An arginine projects from a helix near the N-terminus of the target, an Rrf2 family transcriptional regulator from candidate division WOR_3 bacterium SM23_60. It belongs to a largely helical site that mixes charged and hydrophobic side chains.

Target sequence: MKLMTRSRYAIRALLELAKQPPGEVLSLSIIAKRQRIKPNYLEQILFRLRQANLIKGKKGPGGGFFLARDPKKIRLKDIFDSVGETTAPLQCLLGKADKYCARVTPCPMQECWHELKSELDLFFSKHTLNDMCSRKTTLKKE

The binder is a nanobody of 114 residues.

Starting design: QVQLQESGGGLVQAGGSLRLSCAASGSVSIILAYGWYRQAPGKQREFVAISVLKTILYAGSVKGRFTISRDNAKNTVYLQMNSLEPEDTAVYYCNVNDLLGSYWGQGTQVTVSA

This is the structural model for those sequences.
């Protein structure tokens, strides 16, 4: 089951950038190495994140990427939308209902689809990249 | 890295009950989905119960008999299995999906004798 693969890599890349001082860059190669992401795949993800104005690039020697927004202002939904994955792709847990429901009807899971999508949209709109950052953790984590 | 440890399997007579547990350890992020799958000898692994956020889904063959739940404080997922039948005999696998990855347990054997 392939659940949110692009979104997970995008979140991992954004977390690396969030660890840097504001405006400080990280190169594609460093992010790929630290997060164990194939460089060509990461490049496609970073391109989409840049098109969505979640990151910016700096050209030339010593160049790389940095966050375009404060992590508190980057919702998880913004990330999922930017890489072409929506909360709907969790349908892979349900066998990609739109693809499989053409063959298997009536499907009870299609009737739950609206409710599940609404729950996922609310959850991802509620949480931000900052909620996942380890910023000198205190009572929440060791 | 997240590790899952399943427990609670065993041998039980038809009509009996078992409770499976799946304890998650390591750096678990926000959990999006968790569930139980099973694989009988010579068969494909099949879905048993899945929770995605607040939405819970059961396979038709177990609905009304099995209940999935979790304890967030303990990072533990449960499957309560009641009215067990010989057809429920399988290796049961726990699956947990957080924002960063998908994790599987090693499986626990459930055997239901007639």
């Amino acid at each position: 089951m392939k659940l949110m693969t692009r979104s997970r890599y995008a979140i991992r890349a954004l977390l690396e950038l969030a660890k840097q001082p504001p405006g400080e860059v990280l190169s594609l190669s460093i992010i790929a190495k630290r997060q164990r992401i194939k460089p060509n795949y990461l490049e496609q993800i970073l391109f989409r994140l840049r098109q969505a104005n979640l990151i910016k690039g700096k050209k030339g020697p010593g160049g790389g990427f940095f966050l375009a927004r404060d992590p508190k202002k980057i919702r998880l939904k913004d990330i999922f939308d930017s890489v072409g994955e929506t909360t709907a792709p969790l349908q892979c847990l349900l066998g990609k209902a739109d693809k499989y429901c053409a063959r298997v009807t009536p499907c009870p899971m299609q009737e739950c689809w609206h409710e599940l999508k609404s729950e996922l949209d609310l959850f991802f709109s509620k949480h931000t990249l900052n909620d996942m950052c380890s910023r000198k953790t205190t009572l929440k984590k060791e | 890295q997240v590790q899952l440890q399943e427990s609670g399997g065993g041998l039980v007579q038809a009509g009996g009950s078992l409770r499976l547990s799946c304890a998650a350890s390591g750096s678990v992020s926000i959990i999006l989905a968790y569930g139980w799958y099973r694989q009988a000898p010579g068969k494909q692994r099949e879905f048993v119960a899945i929770s995605v956020l607040k939405t819970i889904l059961y396979a038709g063959s177990v609905k009304g008999r099995f209940t999935i739940s979790r304890d967030n404080a303990k990072n533990t997922v449960y499957l309560q299995m009641n009215s067990l039948e010989p057809e429920d005999t399988a290796v049961y696998y726990c699956n947990v999906n957080d924002l960063l990855g998908s994790y599987w347990g090693q499986g626990t054997q459930v055997t239901v004798s007639a």

Residues are numbered sequentially along each chain, with no antibody numbering scheme. Every structure and effect described here comes from a computed prediction of the interface, and none is measured. The starting design has no reliably modelled position on the target.

## Candidate 1: V52W, K54Y

Two aromatic mutations in CDR2, V52W and K54Y, are predicted to weaken binding. Large rings offer more surface to bury, but neither this candidate nor the start is placed with confidence, so contacts cannot explain the result. Both mutations are dropped.

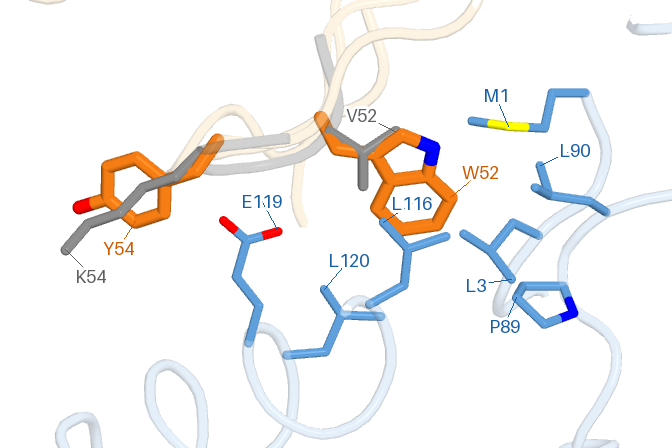
V52W and K54Y are shown with target residues including Leu116, Glu119 and Leu120, with old side chains in gray, new ones in orange and the target's in blue. Each close-up shows one of several predicted models, with close polar atoms joined by dashes; only those that persist from model to model count as bonds in the text.

## Candidate 2: N97F, S102D

With N97F and S102D in CDR3, the modelled interface improves. The binder now takes a defined position, with its Phe97 against the target's Leu3, Met4 and Arg8, while its Asp102 only grazes Arg8. Hydrophobic packing by the ring is a plausible cause, although the mutations are not tested separately. Both are carried forward.

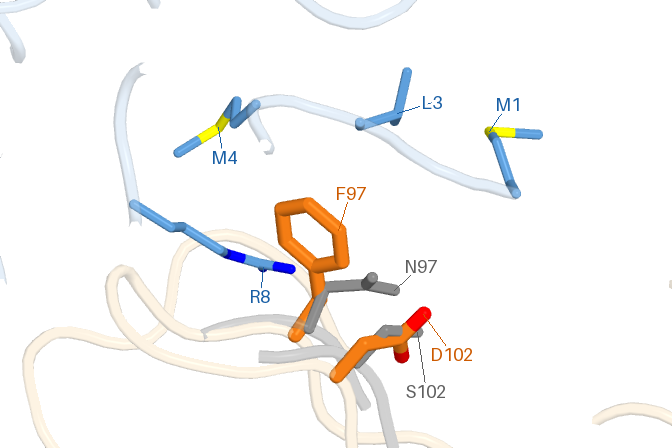
N97F and S102D appear with the target's Met1, Leu3, Met4 and Arg8.

## Candidate 3: T55K, L100F

Pairing T55K in CDR2 with L100F in CDR3 is predicted to be severely damaging. In the best design so far, Thr55 hydrogen-bonds to target Glu119, and Leu100 rests against target Ile11, Leu15 and Met132. The candidate has no dependable placement. Lysine ought to suit a nearby glutamate, so a poor fit of the rigid ring at position 100 is one possible explanation. Neither mutation is kept.

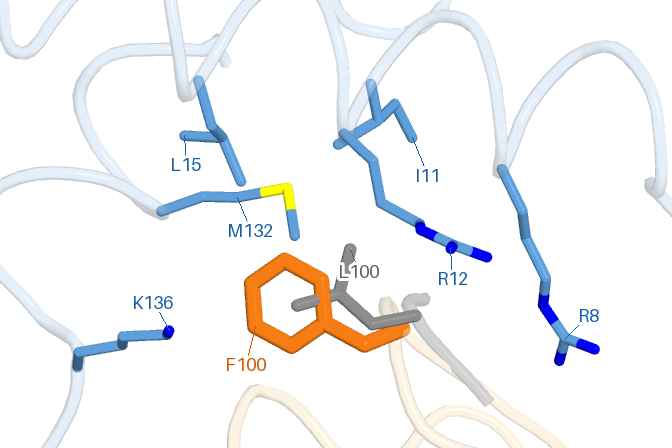
L100F is laid onto the earlier design's pose, beside target residues including Ile11, Leu15 and Met132.

## Candidate 4: L53R, L99Y

The predicted effect of L53R in CDR2 and L99Y in CDR3 is strongly negative. Beforehand, binder Leu53 lies against the target's Glu119, Leu120 and Phe123. Binder Leu99 meets target Leu76 and Met132, and its backbone hydrogen-bonds to Arg8. Afterwards the complex cannot be modelled with confidence. These mostly nonpolar surfaces may not accommodate a charge or a bulky phenol, and both leucines stay.

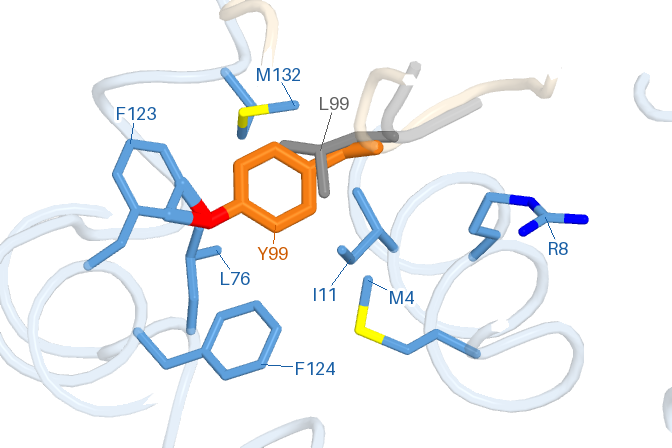
L99Y is drawn among target residues including Ile11, Leu76, Phe124 and Met132.

## Candidate 5: S27T, D102E

S27T in CDR1 and D102E in CDR3 are together predicted to diminish binding. Binder Ser27 and Asp102 make only glancing contact, with target Thr137 and Arg8 respectively, and each mutation adds just one carbon. The binder's placement nevertheless becomes uncertain, which such light contacts do not explain. The pair is discarded.

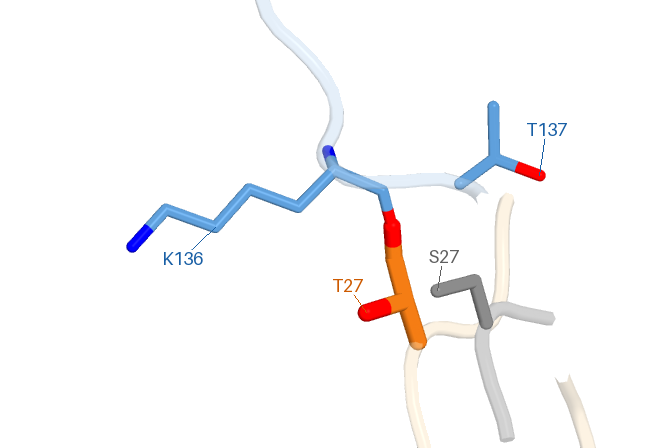
S27T is shown next to the target's Lys136 and Thr137.

## Candidate 6: T55R, D98Y

Combining T55R in CDR2 with D98Y in CDR3 is predicted to strengthen binding. Where binder Thr55 offers a hydrogen bond to target Glu119, Arg55 forms salt bridges with Glu115 and Glu119 and lies against both, as well as Leu116. Its reach and positive charge appear well suited to this acidic stretch of helix.

Binder position 98 bonds to target Arg8 through its backbone with either side chain. Elsewhere, binder Leu99 gains contact with target Ile11, while the backbones of binder Lys54 and Gly101 lose their bonds to Glu119 and Arg8. Both mutations are adopted.

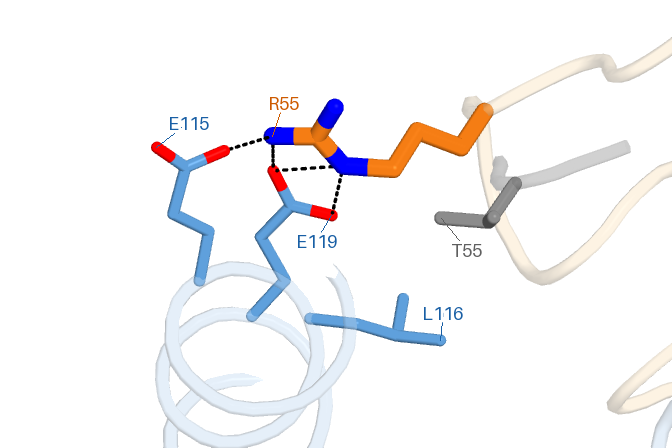
T55R appears with the target's Glu115, Leu116 and Glu119.

## Candidate 7: F97W, D102N

When CDR3 receives F97W and D102N, the modelled interface deteriorates. Binder Trp97 retains the phenylalanine's contacts with target Leu3 and Leu93 but gives up Met4 and Arg8. The binder shifts, with its Asn102 hydrogen-bonding to Arg8, its Leu100 leaning on the same arginine and its Val28 reaching target Thr137. These gains do not compensate, perhaps because the larger indole seats less well or because the negative charge at 102 is missed. Phe97 and Asp102 remain.

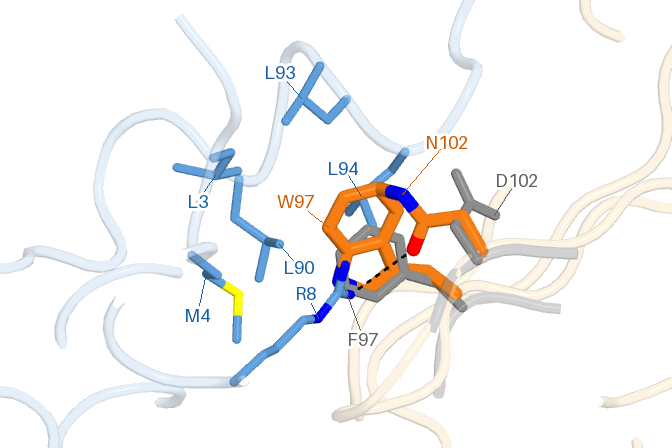
F97W and D102N are drawn with target residues including Leu3, Met4, Arg8 and Leu93.

## Candidate 8: L32G, L99I

L32G in CDR1 with L99I in CDR3 is predicted to weaken binding greatly. In the best design so far, Leu32 contacts the target's Met4, Phe123 and Phe124, and Leu99 contacts its Ile11, Leu76 and Met132. The candidate yields no trustworthy arrangement. Glycine removes a hydrophobic side chain and loosens the loop, which may be the greater cost, though isoleucine's different branching could also matter. Neither is retained.

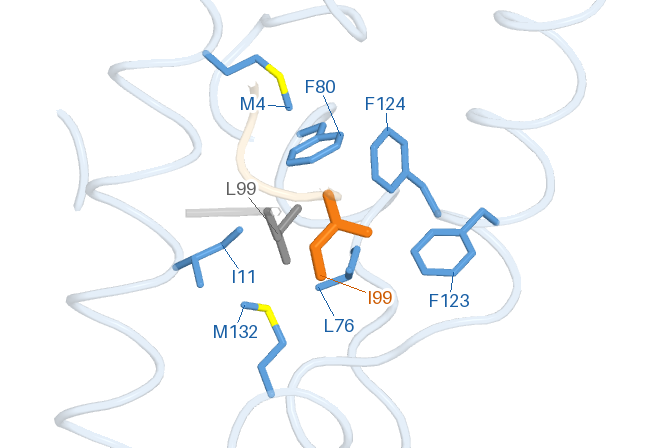
L99I is shown among target residues including Ile11, Leu76, Phe80 and Met132.

## Candidate 9: L32V, L53I, L99V

One mutation in each CDR, L32V, L53I and L99V, makes a set that is predicted to be advantageous. Binder Val32 keeps target Phe124 but lets go of Met4 and Phe123, and binder Ile53 has the same partners as the leucine. Binder Val99 loses target Ile11 while holding Leu76, Met132 and the backbone bond to Arg8.

The contacts alone do not explain the gain. These compact, beta-branched side chains may fit more snugly or steady the loops. All three enter the best design so far.

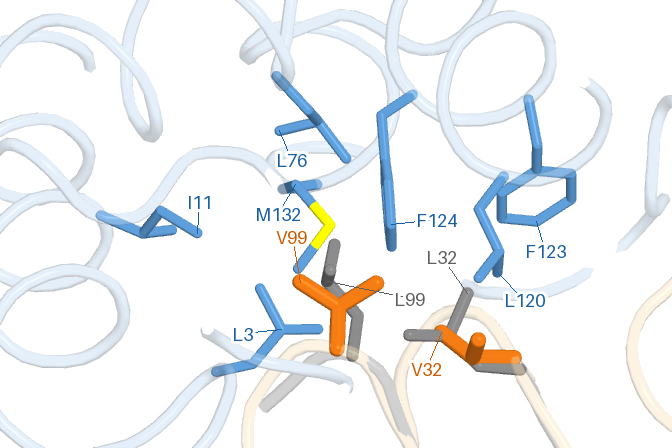
L99V and L32V appear with target residues including Leu76, Phe123, Phe124 and Met132.

## Candidate 10: I56T, Y58V, Y98D

For I56T and Y58V in CDR2, plus the CDR3 reversion Y98D, the predicted effect is positive. Binder positions 56 and 58 have no consistent target contact before or after, and position 98 keeps its backbone bond to target Arg8.

The benefit seems indirect, since the binder shifts. Its framework Tyr37 now hydrogen-bonds to the backbone of target Lys96, and its Phe47 and Ala59 settle against target Tyr100, while its Phe97 leaves target Leu90. All three mutations are kept, with none singled out as the cause.

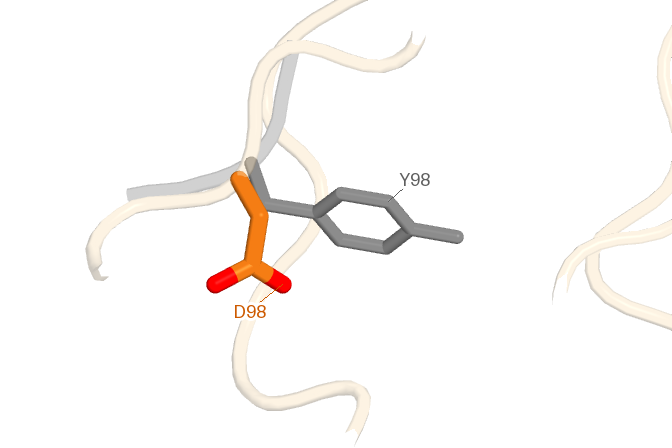
Y98D is shown alone, as no target residue is close enough to be drawn.

## Candidate 11: I53L, R55T, F97N

Three reversions, I53L and R55T in CDR2 and F97N in CDR3, are predicted to diminish binding sharply. Binder Leu53 keeps the same neighbours, but Thr55 trades the salt bridges for a hydrogen bond to target Glu119. Binder Asn97 abandons the target's Met4, Pro89, Cys92 and Leu93, instead touching Met1 and bonding to Arg8. The binder moves, and its Tyr37 and Phe47 lose the links just gained. Losing both charge pairing and hydrophobic burial probably accounts for the decline, and the reversions are rejected.

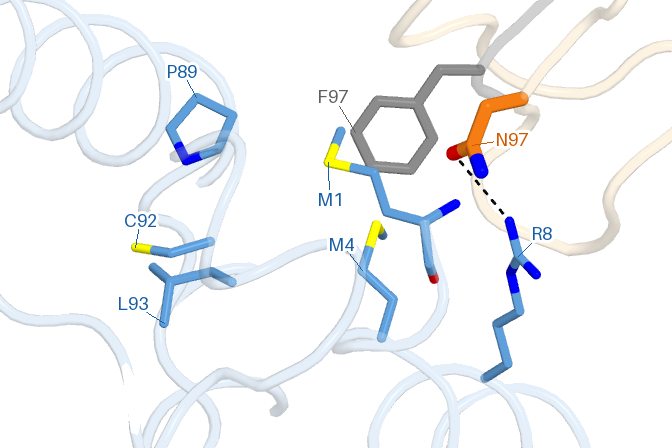
F97N is drawn with the target's Met1, Met4, Arg8, Pro89, Cys92 and Leu93.

## Candidate 12: I30R, F97L, G101S

With I30R in CDR1 and F97L and G101S in CDR3, the modelled interface deteriorates markedly. Binder Arg30 stays on target Phe123 and hydrogen-bonds to His127, but lacks the isoleucine's contact with Met132. Binder Leu97 reaches only target Leu3 and Met4, while Ser101 preserves the backbone bond to Arg8.

In the shifted complex, CDR1 gains backbone bonds to target Thr137 and Leu139, but contacts with target Leu93, Lys96 and Tyr100 are lost. This appears to be a poor exchange, and nothing is carried forward.

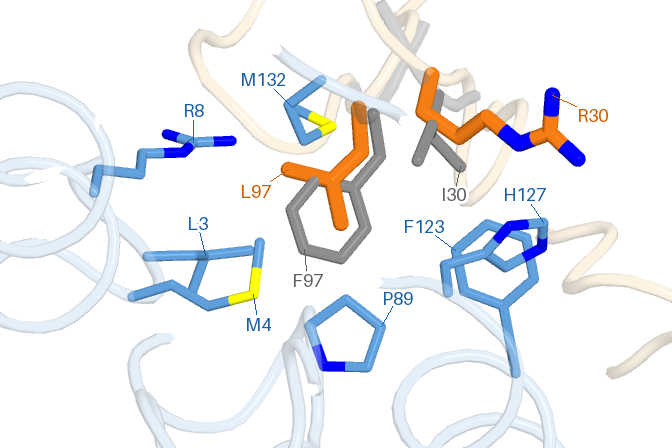
F97L and I30R appear with target residues including Met4, Pro89, Phe123, His127 and Met132.

## Candidate 13: I31L, F97S

I31L in CDR1 alongside F97S in CDR3 is predicted to be highly damaging. Either residue at binder position 31 merely brushes target Phe123. Small, polar Ser97 vacates the patch that the phenyl ring covers and just skims target Arg8, making it the likelier cause. As the binder moves, its Asp102 gains a salt bridge to Arg8, but its Tyr37 and Asn95 lose their bonds to target Lys96, and its Ala59 leaves target Tyr100. Both mutations are dropped.

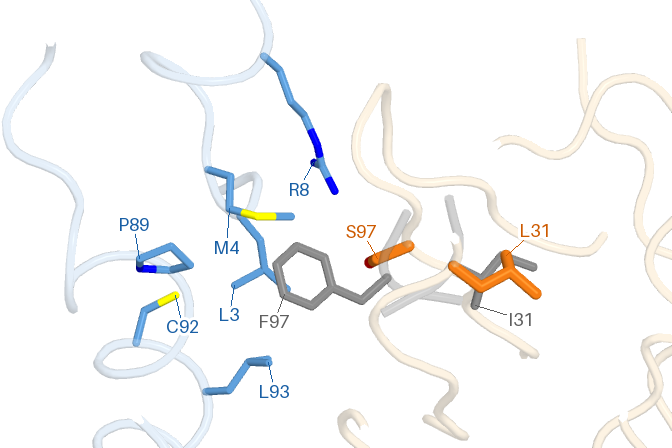
F97S and I31L are shown with target residues including Met4, Arg8, Pro89, Cys92 and Leu93.

## Candidate 14: V32F, A33F, L100G

V32F and A33F in CDR1, together with L100G in CDR3, have a large negative predicted effect. Binder Phe32 adds target Met4 and Phe123 to its contact with Phe124, and Phe33 meets target Leu3 where alanine only grazes Leu93. Binder Gly100 forfeits the leucine's packing against target Ile11 and Met132.

The binder shifts, losing contacts with target His127, Lys96 and Tyr100 even as CDR3 gains packing against Arg8. Crowding by the rings, loss of the leucine or both could be responsible. The set is discarded.

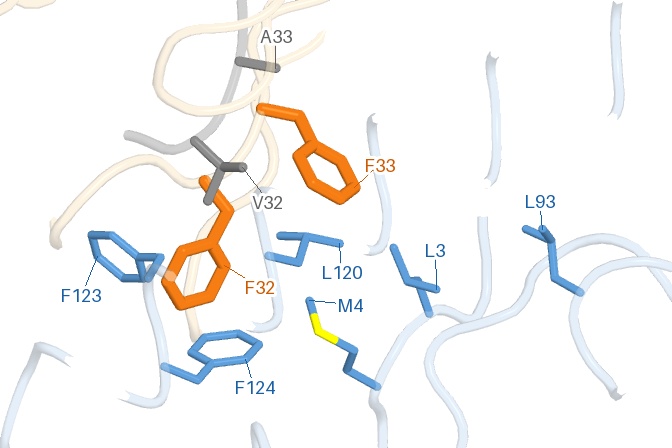
V32F and A33F are drawn with target residues including Leu3, Met4, Leu93, Phe123 and Phe124.

## Candidate 15: S27D, A59L

S27D in CDR1 and A59L in CDR2 are predicted to be tolerated, with essentially no change. Binder position 27 loses a marginal contact with target Arg135, and Leu59 rests on target Tyr100 as alanine does. Both positions seem peripheral enough to accept these substitutions. The best design so far stays as it is.

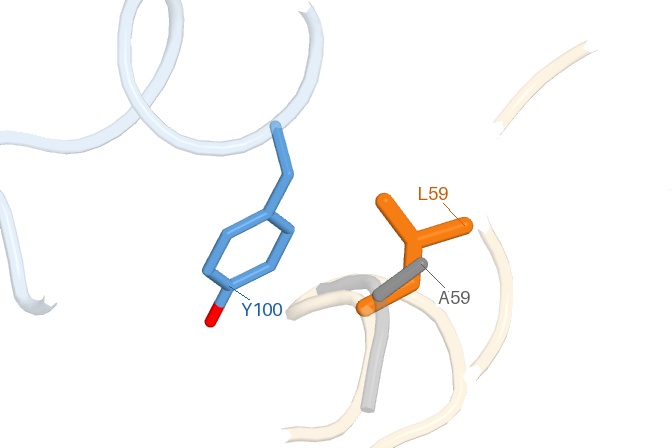
A59L is shown beside the target's Tyr100.

## Candidate 16: I53L, F97L

Introducing I53L in CDR2 and F97L in CDR3 is predicted to weaken binding. Binder position 53 again keeps its partners, but Leu97 touches target Met1 in place of Met4, Pro89, Cys92 and Leu93. The repositioned binder gains contacts with target Arg135 and Leu116 and loses others with Lys96 and Tyr100. This suggests that position 97 needs the phenyl ring's shape as well as its hydrophobicity. Neither mutation is kept.

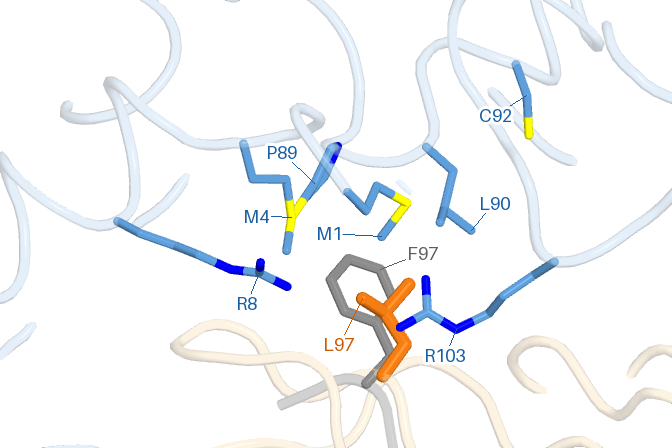
F97L appears with target residues including Met1, Met4, Pro89 and Cys92.

## What the target wants

The best design overall is candidate 10, which carries L32V, L53I, T55R, I56T, Y58V, N97F, L99V and S102D. Its modelled interface is confident and far better than that of the start.

Final design: QVQLQESGGGLVQAGGSLRLSCAASGSVSIIVAYGWYRQAPGKQREFVAISVIKRTLVAGSVKGRFTISRDNAKNTVYLQMNSLEPEDTAVYYCNVFDVLGDYWGQGTQVTVSA

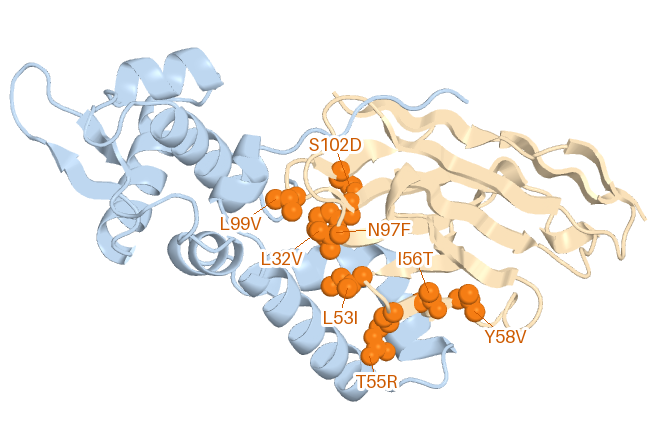
The whole final complex shows the target in pale blue and the binder in pale orange, with side chains that differ from the start as orange spheres.

The predictions favor phenylalanine at binder position 97, against target Met4, Pro89, Cys92 and Leu93. Every candidate that replaces it fares worse, although each also carries other mutations. They also favor modest aliphatic side chains on the neighbouring nonpolar surface. Binder Ile30, Val32 and Ile53 gather around target Phe123 and Phe124, while binder Val99 and Leu100 cover target Ile11, Leu76 and Met132.

Among polar contacts, the favored arrangement pairs binder Arg55 with target Glu115 and Glu119, and presents the binder's backbone at 98, 99 and 101 to target Arg8. Binder Tyr37, Asn95 and Asp102 hold target Lys96, and binder Phe47 and Ala59 meet target Tyr100.

The predictions argue against combinations that put arginine at binder position 30 or 53, glycine at 32 or 100, or aromatic rings at 32, 33, 99 or 100. They also disfavor changes that gain contacts elsewhere while drawing the framework away from the target's Lys96 and Tyr100.